Client: The target is a DNA-binding NtrC family response regulator from Pseudomonadaceae: MNQASSPLGSYRPLLLLVEDEPLLRELATEALEALVDLQVIAVSTADAALNYLEQNGARIDVLFTDVRMPGRLDGEALAQLVAQRWPHIPVILTSGDRLAVPRGAGRTRFMPKPWHIDDMANCVNEALGQSRVA

The starting nanobody, numbered sequentially, is: QVQLQESGGGLVQPGGSLRLSCAASGSISGIKTVGWYRQAPGKQREPVAISGNDGRTYYAEPVKGRFTISRDNAQNKVYLQMNSLKPEDTAVYYCWLADRAEKTYSWGQGTQVTVSS

In silico complex, binder last:
Amino acid sequence: MNQASSPLGSYRPLLLLVEDEPLLRELATEALEALVDLQVIAVSTADAALNYLEQNGARIDVLFTDVRMPGRLDGEALAQLVAQRWPHIPVILTSGDRLAVPRGAGRTRFMPKPWHIDDMANCVNEALGQSRVA
Amino acid sequence: QVQLQESGGGLVQPGGSLRLSCAASGSISGIKTVGWYRQAPGKQREPVAISGNDGRTYYAEPVKGRFTISRDNAQNKVYLQMNSLKPEDTAVYYCWLADRAEKTYSWGQGTQVTVSS
Repeated sequence: MNQASSPLGSYRPLLLLVEDEPLLRELATEALEALVDLQVIAVSTADAALNYLEQNGARIDVLFTDVRMPGRLDGEALAQLVAQRWPHIPVILTSGDRLAVPRGAGRTRFMPKPWHIDDMANCVNEALGQSRVA
Repeated sequence: QVQLQESGGGLVQPGGSLRLSCAASGSISGIKTVGWYRQAPGKQREPVAISGNDGRTYYAEPVKGRFTISRDNAQNKVYLQMNSLKPEDTAVYYCWLADRAEKTYSWGQGTQVTVSS
């Protein structure tokens, strides 16, 4: 997937995190950077995430997004746009509610809240095609 | 892997204070993130507070202004000062730590806090 994309990509993947709660945004950023050896770019809305993707989408290796957020887009709509416009980016949707992951959304996975740190890291590693959390 | 042990829990009346302590079995320098979770009866474990290596702290909304996380890297300890305690703060409190260098994380055994009149 990312074998030819970047000298840094095989070593430090780039994760786009979309989460509007500051505690959860910082928790996910710190835990994922510690456990998965990747860089996190964090934004608070799906609209900001789309703007970032339009300028940087070729460099994003995984999208991790909350479903419910203020703004024009929610995370589910963002995931559908990513499946269409950046089909190489796996998506992890997260919510406290049960979700139906759209069948045609490509590499979309569901991660329920509250997050267990091991499960979060394993979900990201699986999305990246990596097999381990320590 | 660093082992964590909490202490300082107990029974306290509403409006009271407690200071939780978490002792680490090894150095916490080079550690990126430490924090506290809690688990109330019948609920899932939830984050309470996070302290990063750069001094930034984050709190769950129900505890903002009442709880303060801090750390002492020289003594390898993490603290949670809990003021203005309410019955809904009753829970087992767990210390946790994520270690980027070792790519591991650890949980403590938990300490019970009970707020009851």

Consultant: All structures and binding effects here are computed predictions, not experimental findings.

Client: Is binding gained or reduced with Ala98→Tyr/Thr104→Ile?

Consultant: Reduced, the predictions say. In the binder's CDR3, Ala98 grazes target Ala34 and Thr104 has no steady partner. The mutant has no reliable pose, so neither swap can be singled out.

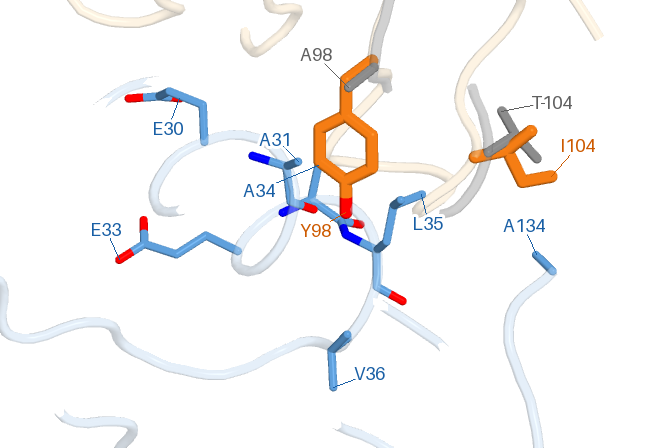
Ala98→Tyr/Thr104→Ile overlaid on the parent pose near target Glu30, Ala34 and Leu35, with old side chains gray, new ones orange and target residues blue. The close-ups each come from a single predicted structure, whose polar contacts are dashed; the text follows the consensus of the predictions, so the two can differ.

Client: Thr104→Pro: keep or toss, binding-wise?

Consultant: Toss; predicted binding worsens, and the pose is uncertain. Thr104 has no lasting contact to lose, so proline may be distorting the CDR3 backbone.

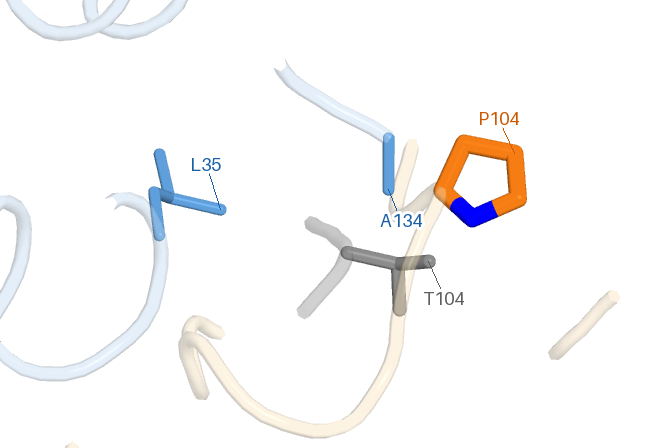
Thr104→Pro overlaid on the parent pose near target Leu35 and Ala134.

Client: Does Ile50→Lys/Tyr58→Asn weaken the interaction?

Consultant: Yes, it is predicted to, and no convincing pose emerges. In CDR2, Ile50 rests against target Leu23, Glu26 and Leu27, while Tyr58 covers target Pro22, Leu23 and Glu26. Charged and polar replacements probably suit this largely hydrophobic patch poorly.

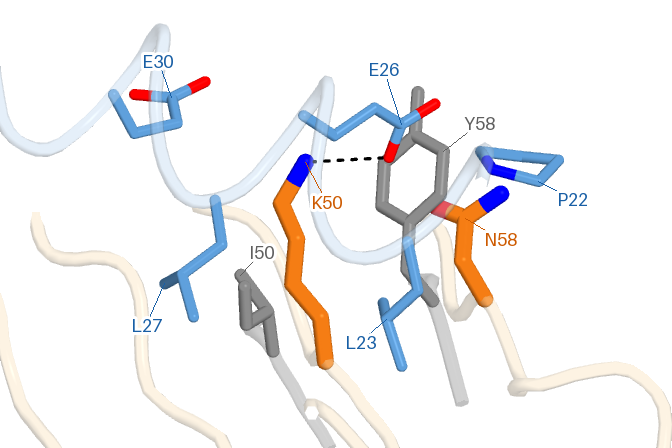
Ile50→Lys/Tyr58→Asn beside target Pro22, Leu23, Glu26 and Leu27.

Client: How should Thr33→Lys rank against the parent sequence?

Consultant: Level in predicted binding, so the parent sequence stays. Thr33, in CDR1, touches and hydrogen-bonds to target Glu30. Lysine instead forms salt bridges with target Glu26 and Glu30, which may only repay the cost of immobilizing and desolvating it.

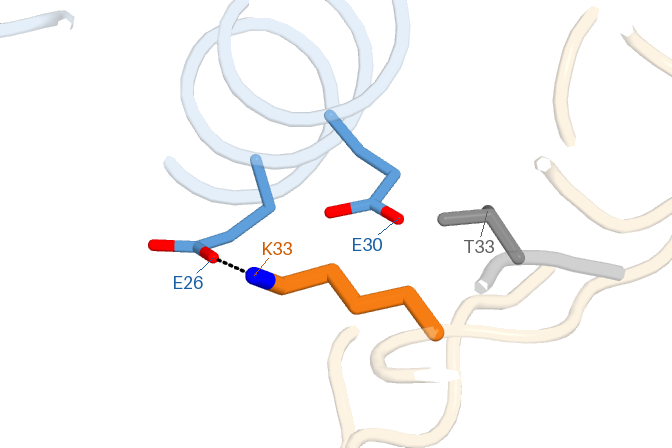
Thr33→Lys beside target Glu26 and Glu30.

Client: Is binding gained or reduced with Lys32→Asn/Lys103→Ile?

Consultant: Reduced in the prediction, with no dependable pose. Lys32 in CDR1 has no steady contact, but Lys103 in CDR3 pairs with target Asp37. Shedding positive charge against an acidic surface may hurt, though the swaps aren't separated.

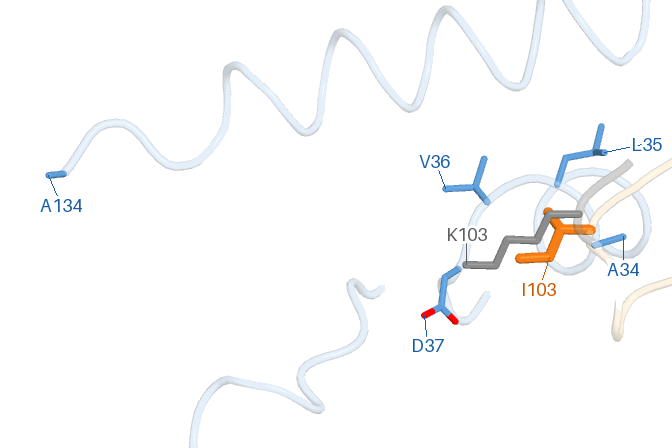
Lys103→Ile near target Leu35 and Asp37.

Client: Gly52→Leu: keep or toss?

Consultant: Keep; modelled binding improves, making this the parent sequence. Glycine at this CDR2 position offers no steady contact, whereas leucine brushes target Glu26 and Glu30. It may fill a gap or steady the loop, but such light contact explains little.

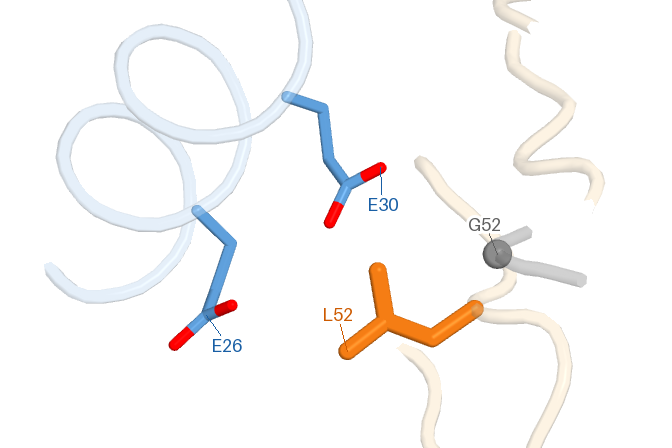
Gly52→Leu beside target Glu26 and Glu30.

Client: Does Ser29→Ala/Lys32→Arg weaken the interaction?

Consultant: No, it is expected to tighten, and both CDR1 swaps carry forward. Position 29 stays out of contact, while Arg32 makes salt bridges to target Glu26 and Glu30 that lysine didn't. Binder Ala98 also meets target Glu30, and binder Tyr105 touches target Ala31 and hydrogen-bonds to its backbone. Arginine's broad charged tip is a plausible cause, but it isn't tested alone.

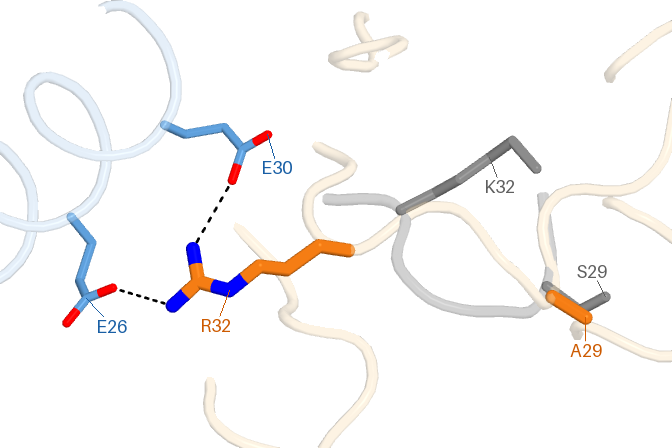
Ser29→Ala/Lys32→Arg with target Glu26 and Glu30.

Client: Where should Ala98→Ile rank?

Consultant: Above the parent sequence in predicted binding, so it takes over. Isoleucine keeps alanine's contact with target Glu30 and extends to target Ala31, probably filling space against the helix. Binder Arg32 and Leu52 settle against target Glu30, though Arg32 loses its bridge to target Glu26. Binder Tyr105 leaves target Ala31 and hydrogen-bonds to target Asp118.

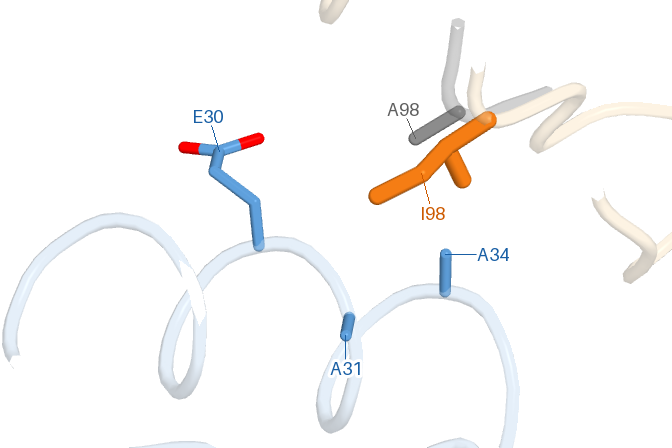
Ala98→Ile beside target Glu30, Ala31 and Ala34.

Client: Is binding gained or reduced with Ile98→His?

Consultant: Greatly reduced, by prediction. Histidine adds a hydrogen bond to target Glu30 but gives up target Ala31. Binder Arg32 regains its bridge to target Glu26, yet it and Leu52 stop packing against target Glu30, and binder Trp96 loses target Ile117. A polar ring seems a poor fit where a branched hydrocarbon sat.

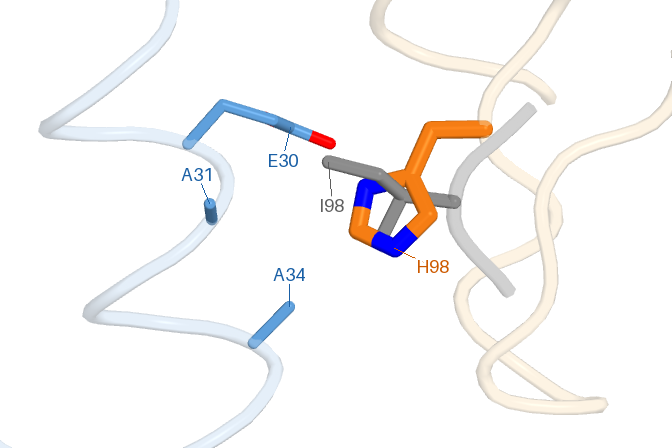
Ile98→His beside target Glu30, Ala31 and Ala34.

Client: Thr33→Val/Tyr105→Leu: keep or toss?

Consultant: Keep both in the parent sequence; computed binding improves. Val33 still touches target Glu30, without threonine's hydrogen bond. In CDR3, Leu105 retains target Ile117 but drops tyrosine's contacts with target Leu35 and Asp118. Binder framework Tyr37 now reaches target Ile117 and hydrogen-bonds to the backbone of target Trp115, while binder Ile98 shifts from target Glu30 to Leu35. Better hydrophobic seating may outweigh the lost hydrogen bonds, though neither swap earns sole credit.

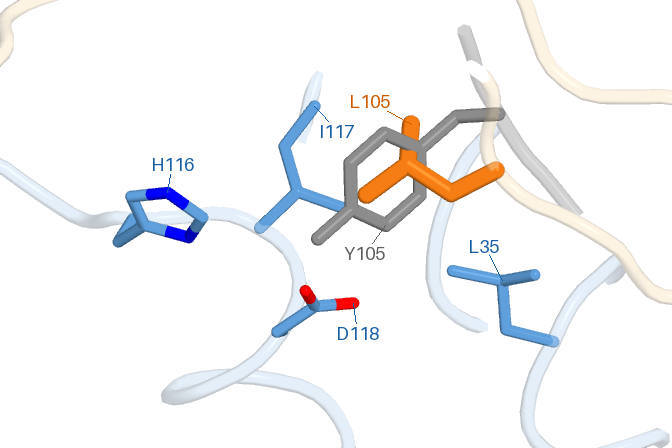
Tyr105→Leu near target Leu35, Ile117 and Asp118.

Client: Does Val33→Tyr/Leu52→Ser weaken the interaction?

Consultant: Yes, in the prediction. Tyr33 keeps valine's contact with target Glu30 and hydrogen-bonds to target Glu26. But Ser52 loses leucine's hold on target Glu30, and binder Ile50 slips off target Leu27. The lost packing fits the earlier gain from Leu52, although tyrosine's bulk could contribute.

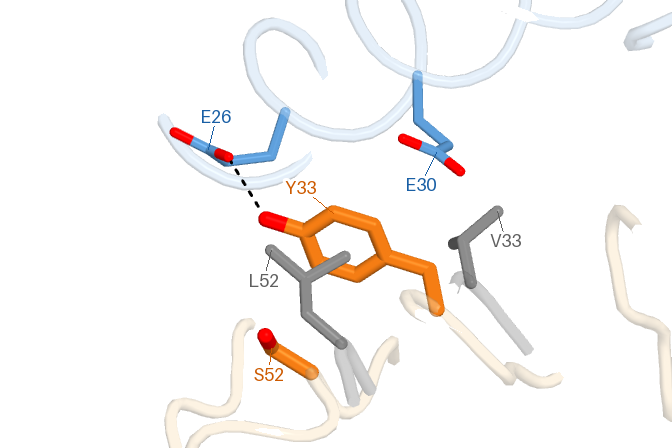
Val33→Tyr/Leu52→Ser beside target Glu26 and Glu30.

Client: How should Glu102→Arg rank?

Consultant: Level with the parent sequence in predicted binding, so it isn't adopted. Neither side chain at this CDR3 position steadily touches the target, which probably explains why reversing the charge matters so little.

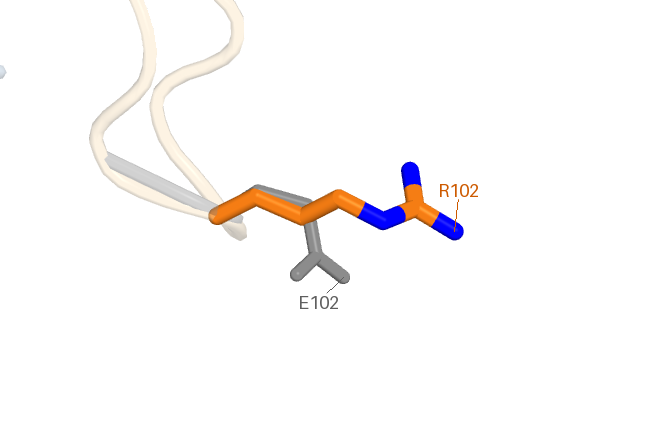
Glu102→Arg, with no target residue close enough to draw.

Client: Is binding gained or reduced with Glu102→Arg/Lys103→Arg?

Consultant: Neither; predicted binding is about unchanged, and the parent sequence stays. Position 102 still has no partner. Arg103 trades lysine's salt bridge with target Asp37 for a hydrogen bond to the backbone of target Leu35. Binder Arg100 rests against target Glu33 but nears the like charge of target Arg12. These shifts may cancel out.

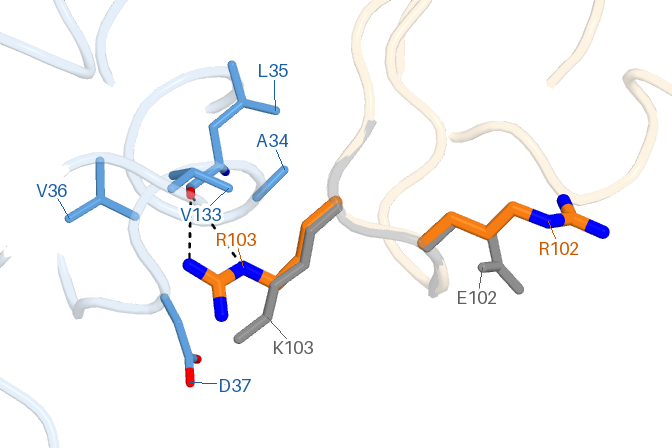
Glu102→Arg/Lys103→Arg near target Leu35 and Asp37.

Client: Tyr58→Asp/Lys103→Arg: keep or toss?

Consultant: Toss; modelled binding worsens. Arg103 preserves the bridge to target Asp37 here. Asp58 still touches target Pro22 and Leu23 but loses target Glu26, which pairs with binder Arg56, and binder Ile98 loses target Leu35. Since Arg103 was tolerated before, I suspect replacing an aromatic ring with an acid on this hydrophobic patch.

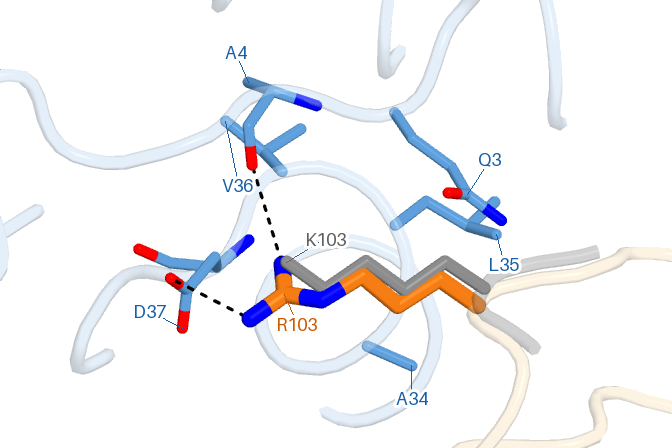
Lys103→Arg near target Leu35 and Asp37.

Client: Does Leu105→Asn weaken the interaction?

Consultant: No, predicted binding is essentially unaffected, and leucine stays. Asparagine keeps the contact with target Ile117 and adds a hydrogen bond to target Asp118. That may offset binder Tyr37 losing target Trp115 and Ile117, and binder Ile98 losing target Leu35.

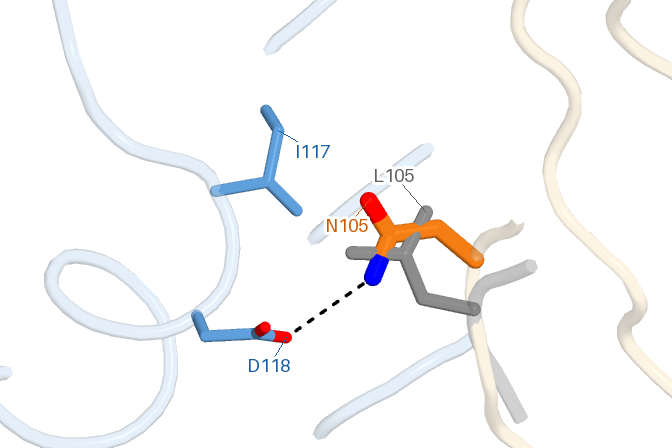
Leu105→Asn beside target Ile117 and Asp118.

Client: Which design comes out best?

Consultant: The one carrying Ser29→Ala/Lys32→Arg/Thr33→Val/Gly52→Leu/Ala98→Ile/Tyr105→Leu. Its predicted binding is far better than the starting design's, with a confidently modelled interface: QVQLQESGGGLVQPGGSLRLSCAASGSIAGIRVVGWYRQAPGKQREPVAISLNDGRTYYAEPVKGRFTISRDNAQNKVYLQMNSLKPEDTAVYYCWLIDRAEKTLSWGQGTQVTVSS

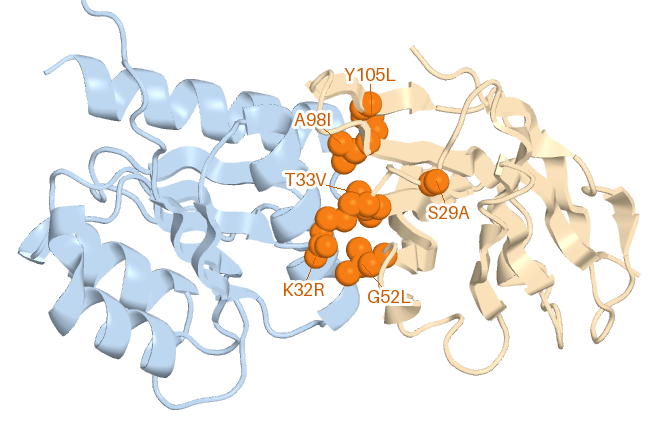
The final complex, with the target pale blue, the binder pale orange and side chains that differ from the start as orange spheres.

Client: What does this target want from a binder?

Consultant: The predictions favor hydrophobic packing bordered by positive charge. Binder Tyr37, Pro47, Ile50, Tyr58 and Trp96 together cover target Pro22, Leu23 and Leu27, while binder Tyr37, Trp96, Leu105 and Trp107 gather around target Ile117. Aliphatic side chains suit binder position 52, against target Glu30, and 98, against target Ala31 and Leu35. Binder Arg32, Arg100 and Lys103 meet target Glu30, Glu33 and Asp37. Binder position 102 tolerates either charge, and 105 takes leucine or asparagine.

The predictions argue against histidine at binder position 98 and proline at 104. Less certainly, because the swaps came in pairs, they disfavor polar or charged replacements at 50, 52 and 58, and removing the positive charges at 32 and 103. An extra hydrogen bond or salt bridge is no guarantee of better predicted binding, especially when it costs packing.